# Maturing an antibody Fv against a potassium channel tetramerization domain protein, one variant at a time

The target is the K channel tetramerization domain-containing protein from Bilateria.

Target sequence: MSEERSMVNVLVNVCRFSTSRNTLLWDKSSFFSVLLSGRIPSCKDEEGAYFIDRDPTVFAFILNYLRTGELNLVGIDPVTLKNEAQFYGLDSLGF

Starting antibody Fv, the first parent, with heavy-chain (H:) and light-chain (L:) residues numbered sequentially along each chain: VH: QVQLQQPGAELVKPGASVKLSCKASGYTFTNHNMHWVKQRPGRGLEWIGRINPNLGVAAYNEKFKSKATLQVDKPSSTAYMQLSSLTSEDSAVYYCARSNIDTGGAMDYWGQGTTLTVSS VL: QAVVTQESALTTSPGETVTLTCRSSTGAVTERHWANWVQEKPDHLFTGLIGGTSNRFPGVPARFSGSLIGDKAALTITGGQTEDEAIYFCALRYRDVTVFGGGTKLTVL

Backbone model:
């Protein structure tokens, strides 16, 4: 299995997400490049999941965007999404 | 007023490395990505890459991945691009340009450019 | 690698409307390409005009507008001025990579 297709588990607060390396690295100038680089100390739990201390509900919207390239704003406050997009370094989500 | 200050010229020898600077002022440096662009006469513009100054990570045009390294120094609000193993093909004007925060990384403010000459 | 294509040159007259286009080798240009337009005037003076297809940056004259027309991004100058004589570059974003077009030289006679 190529590294791009490897499963990556992400624990956002108390919610677990599974995705591929290629999905998270959709934009190489994003926070996910730092997260997956191994340069952030203590970024994994004991089972190897990358830990993110942020709102998991907003993360789900961001992950869907990374998967599809499309943004569905139903059920999310645009200001909240913009603030989290800035944290994740995703300038394509500035609206 | 937003300003991006670049040295006007650099003269270097083939095979050397050079570090080009871009000092930003008039805005919060860490809130905007910084792009680097190459211009040779008659060849238009080539996008080299973009760096997130808060995170210190970059996206590159594949053509430049082994040539250019993008860096920032947050305390001085300065972006850097290092070019390695210089050849005559690297002689060009190099610009830094700031991303507009709300438009998917469109480049709103540009530096005046640094003219790099690679000559024996 | 995607290729972005623009007209090499266009001529207009003061007061006329002119439209510059920007085509992608990968297919139709969409909002997901975040088309942006940059003006180059003499002595390497670059100014951003429009990003995100249609969003004019602060201070850019209202005569400049951006849109998608058919399969292309477009920059329209309504009532062009002599000072609009310049080279205009478009750029399209493909995921995290940006590609410039070859530039259009606009002459205003």
């Amino acid at each position: 299995m190529s590294e791009e297709r490897s499963m990556v588990n992400v624990l956002v607060n108390v919610c677990r997400f599974s995705t591929s390396r290629n999905t998270l690295l959709w934009d190489k100038s994003s926070f996910f490049s730092v997260l997956l680089s191994g340069r952030i100390p203590s970024c994994k739990d004991e089972e190897g999941a990358y830990f993110i201390d942020r709102d998991p509900t907003v993360f789900a919207f961001i992950l869907n965007y990374l998967r599809t390239g499309e943004l569905n704003l139903v059920g999310i406050d645009p200001v909240t999404l913009k603030n989290e997009a800035q944290f994740y370094g995703l300038d394509s989500l500035g609206f | 007023q937003v300003q991006l200050q670049q040295p006007g010229a650099e003269l270097v020898k083939p095979g050397a490395s050079v570090k080009l600077s871009c000092k930003a002022s008039g805005y919060t440096f860490t809130n905007h990505n910084m792009h680097w662009v190459k211009q040779r006469p008659g060849r238009g513009l080539e996008w080299i890459g973009r760096i997130n100054p808060n995170l210190g990570v970059a996206a590159y045009n594949e053509k430049f991945k082994s040539k250019a390294t993008l860096q920032v120094d947050k305390p001085s609000s300065t972006a850097y691009m290092q070019l390695s193993s210089l050849t005559s093909e690297d002689s060009a004007v190099y610009y830094c340009a700031r991303s507009n925060i709300d438009t998917g990384g469109a480049m709103d403010y540009w530096g005046q450019g640094t003219t790099l000459t690679v000559s024996s | 690698q995607a290729v972005v294509t623009q007209e090499s040159a266009l001529t207009t007259s003061p007061g006329e409307t002119v439209t510059l286009t920007c085509r992608s080798s990968t297919g139709a240009v969409t909002e997901r390409h975040w088309a942006n337009w940059v003006q180059e005037k003499p002595d390497h003076l670059f100014t951003g005009l429009i990003g995100g297809t249609s969003n004019r940056f602060p201070g850019v004259p209202a005569r400049f507008s951006g849109s998608l027309i058919g399969d292309k991004a477009a920059l329209t100058i309504t009532g062009g001025q002599t000072e609009d004589e310049a080279i205009y570059f478009c750029a399209l974003r493909y995921r995290d990579v940006t590609v410039f077009g070859g530039g259009t030289k606009l002459t205003v006679l």

All structures here were modelled, and whether each change helped or hurt binding was likewise computed, never tested by measurement.

## H:G104E/L:R95M/L:D96T

The variant H:G104E/L:R95M/L:D96T had a much lower predicted affinity than the parent, which was kept. In the parent, H:G104 in CDR-H3 only brushed target D91 and S92. In CDR-L3, the side chain of L:R95 hydrogen-bonded to the backbone of target W26 and lay against that residue, while L:D96 sat against target D27 and hydrogen-bonded to the backbone of target K28. The variant could not be placed reliably, so its new contacts are unknown. One plausible factor is that methionine cannot replace arginine's polar contact, but the three mutations were not separated.

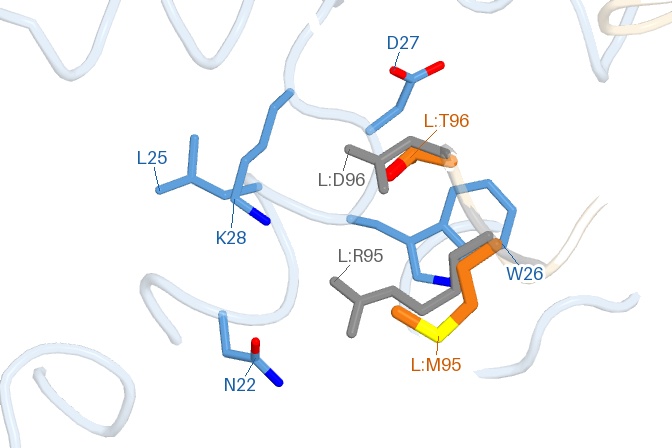
Mutations L:D96T and L:R95M laid onto the parent's pose, with the old side chains gray, the new ones orange and target residues N22, L25, W26, D27 and K28 blue. In every panel, a dashed line is a polar contact in that particular model; a bond that most other predictions lack is treated as absent in the text.

## H:P53T/L:R32L/L:V97L

The combination H:P53T/L:R32L/L:V97L was predicted to weaken binding, so the parent stayed in place. Neither H:P53 in CDR-H2 nor L:V97 in CDR-L3 had a lasting contact with the target, before or after mutation. L:R32 in CDR-L1 had lightly touched target G69 and E70; L:L32 kept only the light touch on G69. These differences are too small to explain the result.

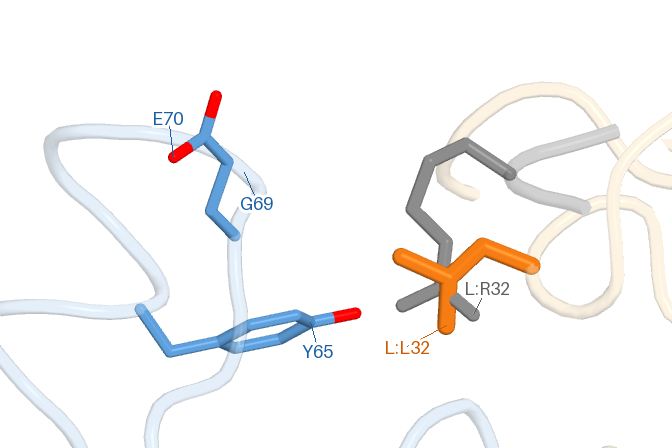
Mutation L:R32L beside target residues Y65, G69 and E70.

## H:V57S/H:D102T/L:D96N

Making H:V57S/H:D102T/L:D96N together was strongly disfavored by the calculation, and the parent was retained. H:V57 in CDR-H2 had nestled against target S29, S33 and V34. H:D102 in CDR-H3 had formed a salt bridge with target K82, and L:D96 had its contacts with D27 and K28. No dependable pose emerged for the variant. Threonine carries no negative charge to pair with the lysine, which may have contributed, though the other two mutations could have mattered as much.

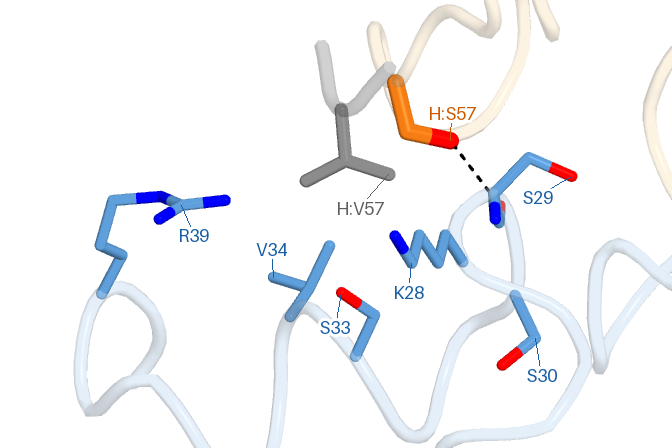
Mutation H:V57S beside target residues K28, S29, S30, S33, V34 and R39.

## H:S99Y/L:R32W/L:R95S

For H:S99Y/L:R32W/L:R95S, predicted affinity was far lower, leaving the parent unchanged. H:S99 in CDR-H3 had just reached target D91, L:R32 had skimmed G69 and E70, and L:R95 had held its place at W26. The variant's position on the target was too uncertain to read new contacts. Serine is much shorter than arginine and may not have reached W26, but the larger side chains at the other two sites were not ruled out as causes.

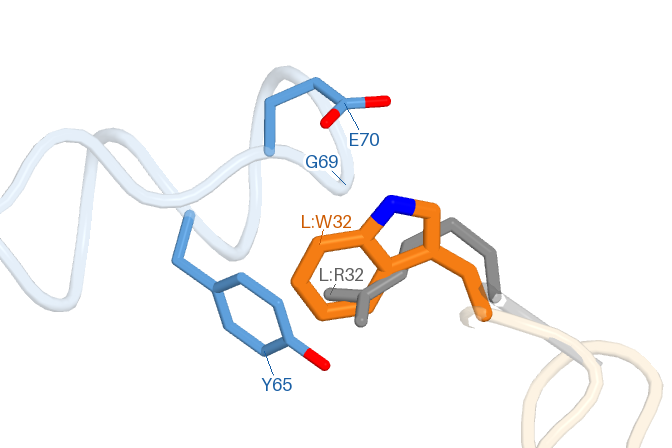
Mutation L:R32W laid onto the parent's pose, beside target residues Y65, G69 and E70.

## H:L55R

The single mutation H:L55R was predicted to weaken binding severely, and the parent was kept. H:L55, in CDR-H2, had packed against target S30, F31 and V34. With arginine there, the complex could no longer be modelled with confidence. Because nothing else changed, the predicted loss belongs to this substitution. The likely reason is that a charged side chain is poorly suited to a greasy patch built around phenylalanine and valine.

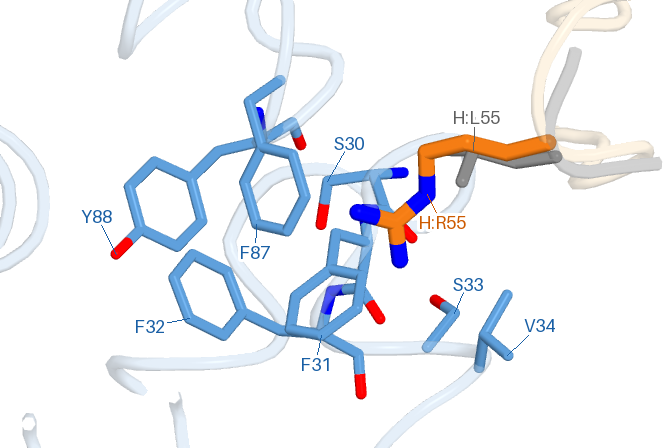
Mutation H:L55R laid onto the parent's pose, beside target residues S30, F31, F32, S33, V34, F87 and Y88.

## H:V57I/H:I101P/L:D96Y

The set H:V57I/H:I101P/L:D96Y came out with a drastically lower predicted affinity, so it was not carried forward. H:V57 had its packing against S29, S33 and V34, H:I101 in CDR-H3 lightly met target Q86 and D91, and L:D96 sat by D27 and K28. The model gave no trustworthy placement afterwards. Proline's rigid ring may have disturbed the shape of CDR-H3, although the trial cannot single it out.

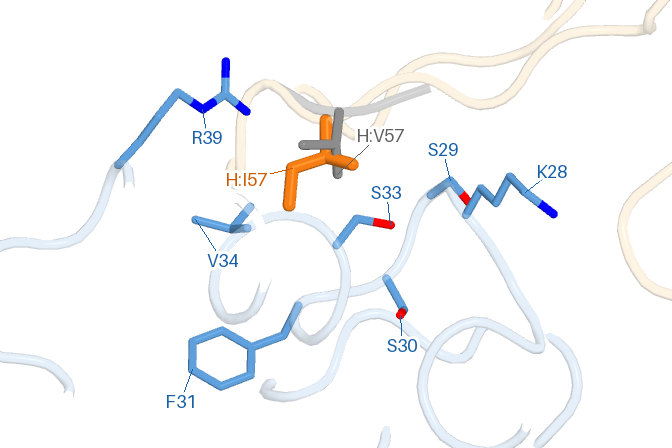
Mutation H:V57I laid onto the parent's pose, beside target residues K28, S29, S30, F31, S33, V34 and R39.

## H:D102S/H:G104R/H:G105P

Three neighboring CDR-H3 mutations, H:D102S/H:G104R/H:G105P, were heavily disfavored by the calculation, and the parent remained. H:D102 supplied the salt bridge to target K82, while the two glycines merely grazed the target, H:G104 at D91 and S92 and H:G105 at D91. The variant's binding mode was unresolved. Loss of the acid facing K82 is a reasonable partial explanation, but both glycine replacements are also suspects.

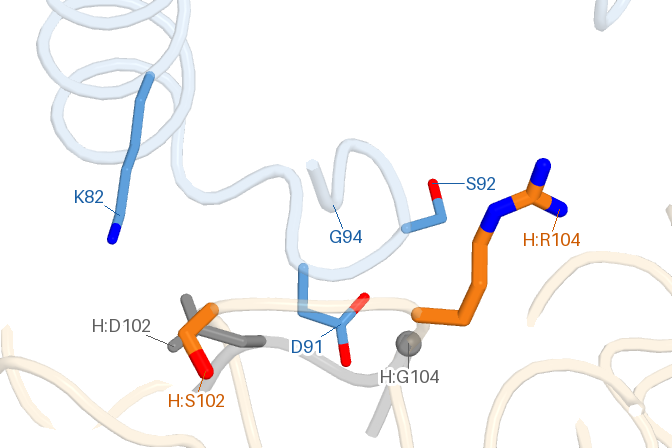
Mutations H:D102S and H:G104R beside target residues K82, D91, S92 and G94.

## L:R32S

The single mutation L:R32S left predicted affinity essentially unchanged, and the parent was kept. L:R32 had made only slight contact with target G69 and E70; L:S32 had no lasting contact at all. Losing the arginine therefore cost little in the prediction, which suggests that its positive charge near E70 contributed little.

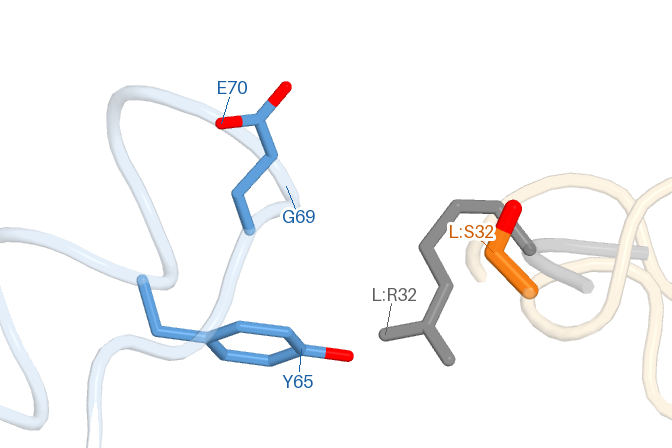
Mutation L:R32S beside target residues Y65, G69 and E70.

## H:R50D/H:A59H/H:G105R

With H:R50D/H:A59H/H:G105R, binding was predicted to be far weaker, and the parent stood. H:R50 in CDR-H2 had formed a salt bridge with target D27 and a hydrogen bond with target S29. H:A59 had slightly touched the same two residues, and H:G105 had touched D91. No reliable arrangement was found for the variant. Aspartate at position 50 would put a negative charge near the negative D27, probably replacing attraction with repulsion, though the other mutations may have added to the loss.

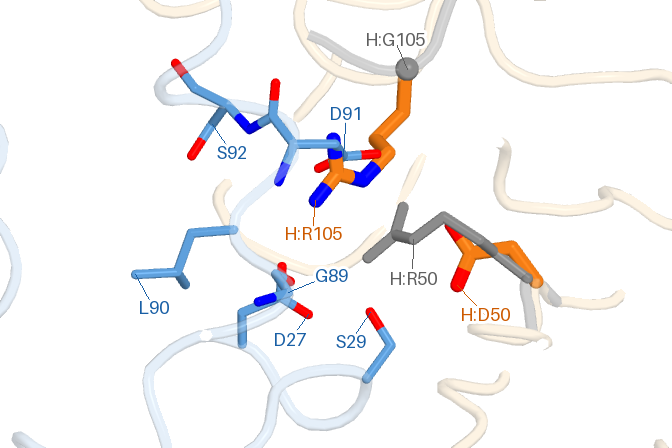
Mutations H:G105R and H:R50D laid onto the parent's pose, beside target residues D27, S29, G89, L90, D91 and S92.

## H:S99R/H:G105E/L:R32N

The variant H:S99R/H:G105E/L:R32N fell well below the parent in predicted affinity and was dropped. H:S99 and H:G105 had each made slight contact with target D91, and L:R32 had touched G69 and E70. Again, the new contacts could not be determined. Two much larger side chains in CDR-H3 may have been hard to accommodate near D91, but their separate effects are unknown.

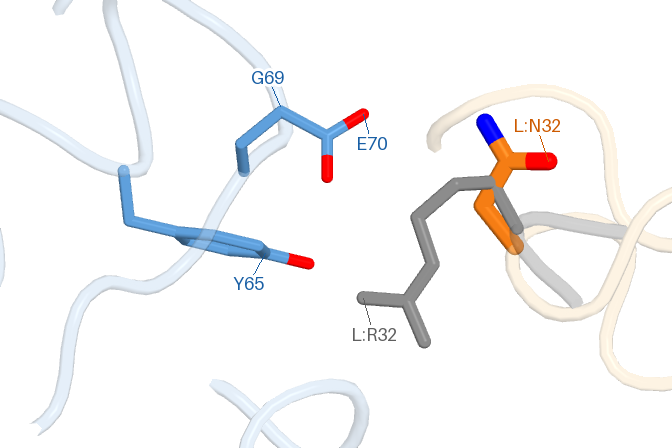
Mutation L:R32N laid onto the parent's pose, beside target residues Y65, G69 and E70.

## H:N54K/H:V57A/H:I101F

The combination H:N54K/H:V57A/H:I101F was predicted to strengthen binding and became the new parent. H:N54 in CDR-H2 had lacked a steady contact; H:K54 lightly touched target Q86. H:A57 kept only the packing on S29, giving up S33 and V34. H:F101 packed on Q86, G89 and D91, where isoleucine had only grazed Q86 and D91, and the unchanged H:A59 now rested on K28. Phenylalanine's larger surface may have helped, but this trial alone could not divide the credit.

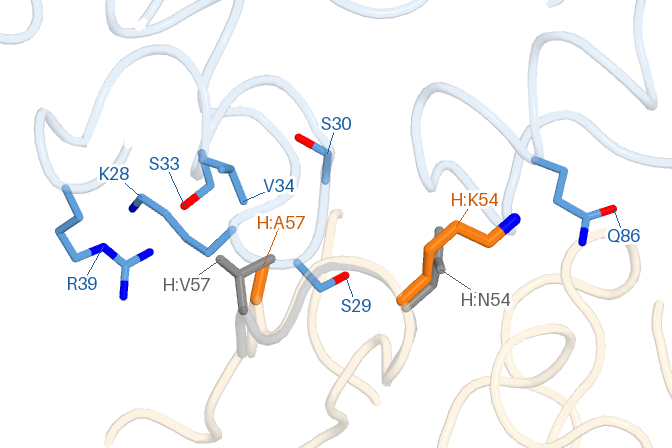
Mutations H:V57A and H:N54K beside target residues K28, S29, S30, S33, V34, R39 and Q86.

## H:G104S

Tested alone, H:G104S was predicted to weaken binding, so the parent was kept. H:G104 had shared a backbone-to-backbone hydrogen bond with target D91. H:S104 lost it, keeping only light contact with D91 and S92. That lost bond is the likeliest reason for the lower predicted affinity.

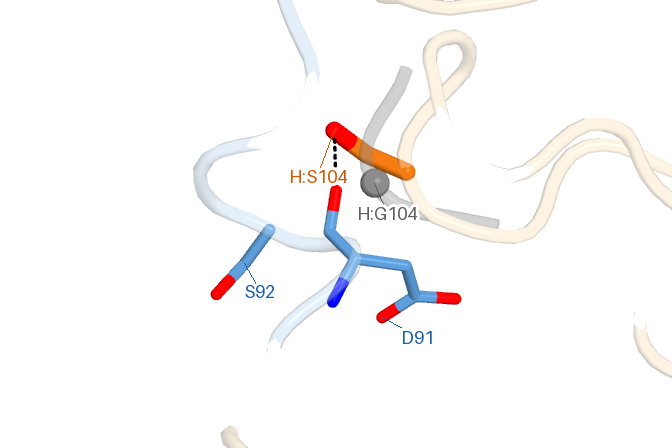
Mutation H:G104S beside target residues D91 and S92.

## H:K54R/H:A57V/H:F101I

Taken together, H:K54R/H:A57V/H:F101I gave a predicted affinity level with the parent's, which was retained. The side chain of H:R54 hydrogen-bonded to the backbone of target Q86 and F87 and packed on F87. H:V57 regained S33 and V34, while H:I101 kept Q86 and D91 but lost G89. H:L55 also packed on V34, and L:W34 in CDR-L1 hydrogen-bonded to the backbone of S92.

This comparison is unusually informative. Two of the mutations restored starting residues, so the variant differed from the starting design only by H:N54R, yet it matched the improved parent. That points to a long basic side chain at position 54 as a predicted benefit in its own right, perhaps because it can reach Q86.

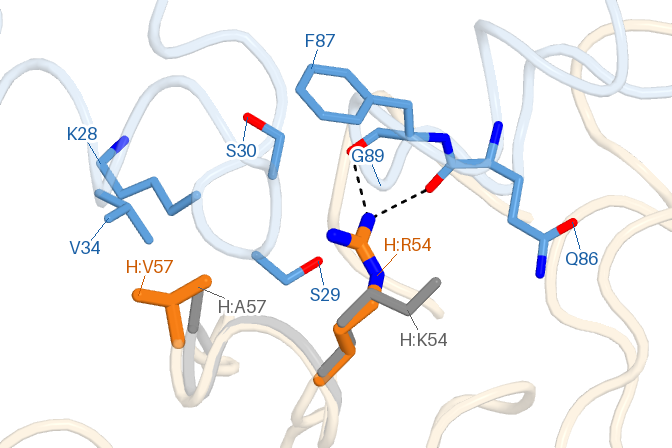
Mutations H:A57V and H:K54R beside target residues K28, S29, S30, V34, Q86, F87 and G89.

## H:L55Y/H:G104S/L:Y94S

The variant H:L55Y/H:G104S/L:Y94S was favored by the calculation and replaced the parent. H:L55 had packed on S30 and F31; H:Y55 packed on F31 and V34, and its side chain hydrogen-bonded to the backbone of F87. H:S104 again gave up the backbone bond to D91, but lightly touched D91, S92, G94 and F95. L:Y94 in CDR-L3 had no steady contact before or after becoming serine. Elsewhere, H:N52 gained packing and a hydrogen bond at S29, H:F101 reached A85, and L:W34 lost its packing on G94.

H:G104S had been unfavorable alone, so the gain depended on its companions. Tyrosine, both aromatic and polar, suits this mixed site, but H:L55Y was never tested alone.

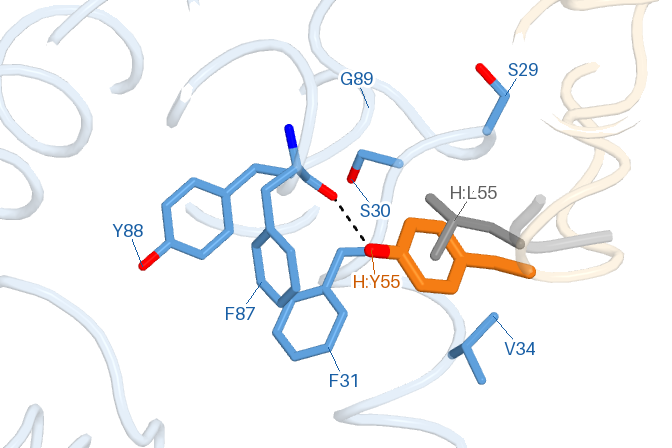
Mutation H:L55Y beside target residues S29, S30, F31, V34, F87, Y88 and G89.

## H:Y55M/H:G56R/H:G105F

Introducing H:Y55M/H:G56R/H:G105F lowered predicted affinity dramatically, and the parent was kept. H:Y55 had held F31, V34 and the backbone of F87; H:G56 in CDR-H2 had no steady contact, and H:G105 only brushed D91. The variant could not be positioned with confidence. Methionine lacks tyrosine's hydroxyl and aromatic ring, a possible contributor, but the two bulky glycine replacements cloud the verdict.

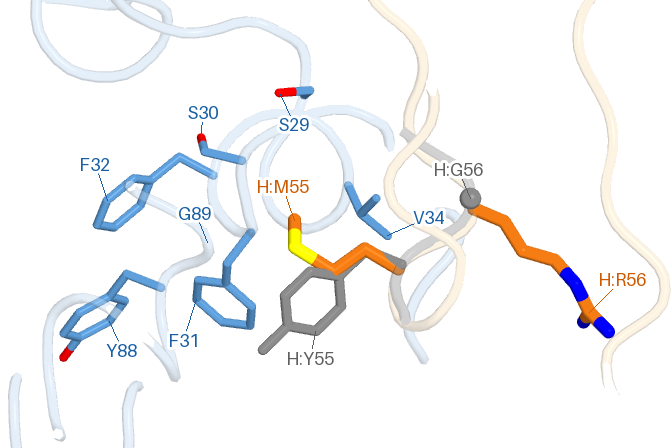
Mutations H:Y55M and H:G56R laid onto the parent's pose, beside target residues S29, S30, F31, F32, V34, Y88 and G89.

## H:S99G

The single mutation H:S99G was predicted to strengthen binding and became the new parent. H:S99 had barely reached D91, and H:G99 made no steady contact. The gains appeared elsewhere: the backbone of H:N31 in CDR-H1 hydrogen-bonded to Q86, and the side chain of H:S104 hydrogen-bonded to the backbone of S92. Glycine's small size and flexibility may have let the loop settle better, though the contacts do not prove this.

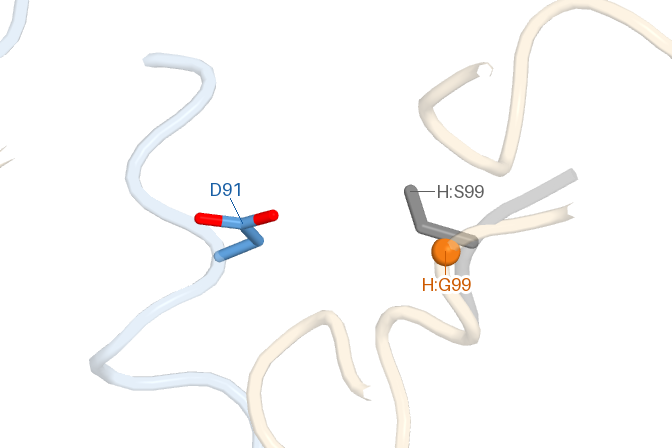
Mutation H:S99G beside target residue D91.

## H:Y55A/H:A57L/H:T103N

The trio H:Y55A/H:A57L/H:T103N was predicted to bind far more weakly, so the parent was kept. H:Y55 had packed on F31, V34 and F87 and hydrogen-bonded to the backbone of F87. H:A57 had packed on S29, and H:T103 in CDR-H3 had shared a backbone-to-backbone hydrogen bond with G94. No credible pose was recovered. Alanine is too small to replace tyrosine's contacts, a probable but not isolated part of the loss.

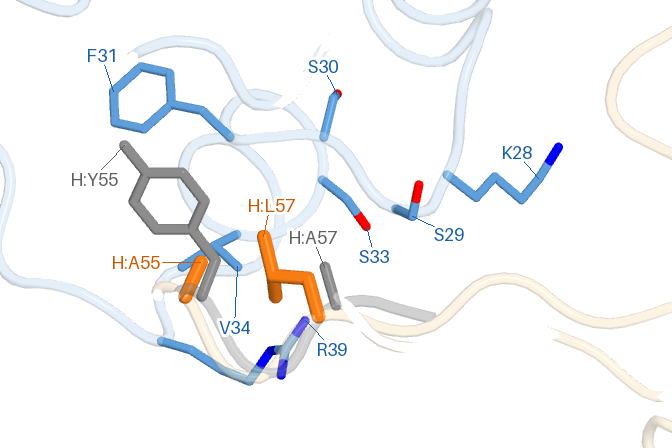
Mutations H:Y55A and H:A57L laid onto the parent's pose, beside target residues K28, S29, S30, F31, S33, V34 and R39.

## The best design

The overall best was the H:S99G variant, which also carried H:N54K, H:L55Y, H:V57A, H:I101F, H:G104S and L:Y94S. Its predicted affinity was far higher than the starting design's.

Final sequence: VH: QVQLQQPGAELVKPGASVKLSCKASGYTFTNHNMHWVKQRPGRGLEWIGRINPKYGAAAYNEKFKSKATLQVDKPSSTAYMQLSSLTSEDSAVYYCARGNFDTSGAMDYWGQGTTLTVSS VL: QAVVTQESALTTSPGETVTLTCRSSTGAVTERHWANWVQEKPDHLFTGLIGGTSNRFPGVPARFSGSLIGDKAALTITGGQTEDEAIYFCALRSRDVTVFGGGTKLTVL

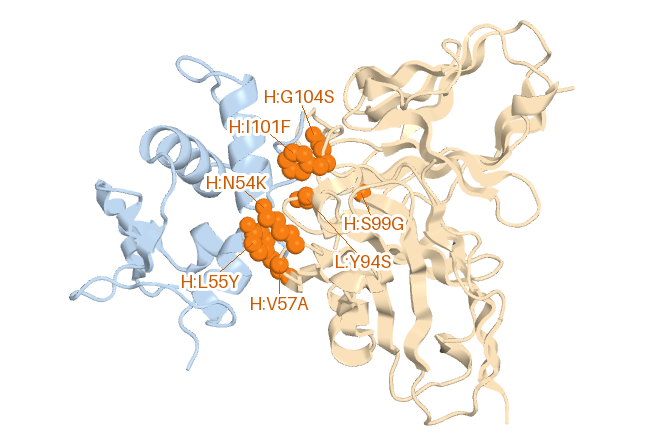
The whole final complex, with the target pale blue, the binder pale orange and the side chains that differ from the start shown as orange spheres.

## What this target wants from a binder

The predictions favor matching charge at the edges of the site. H:R50 and L:R93 pair with target D27, L:R93 also pairs with D91, and H:D102 pairs with K82. Variants that lost H:R50 or H:D102 fared badly, always alongside other mutations; L:R93 was never varied. L:R95 and L:D96 are also best kept, with the same doubt, since every variant that changed them lost heavily.

At H:55, the predictions favor a side chain that can cover F31 and V34, ideally one that also reaches the backbone of F87. Leucine served and tyrosine appeared in a better design. Arginine clearly failed, while methionine and alanine appeared only in losing combinations. At H:54, a long basic residue is favored near Q86. At H:101, phenylalanine and isoleucine both worked, whereas proline appeared only in a failed combination. At H:57, alanine and valine were both tolerated; serine, isoleucine and leucine have only confounded failures against them.

In CDR-H3, small residues are the safer choice. Glycine is favored at H:99, and every replacement of H:G105 sat in a losing variant. H:104 depends on context: serine hurt alone but belonged to the best design. L:R32 offers little, since serine replaced it at no predicted cost. Above all, the predictions advise against placing charge on the greasy F31 and V34 patch, or a negative charge opposite D27.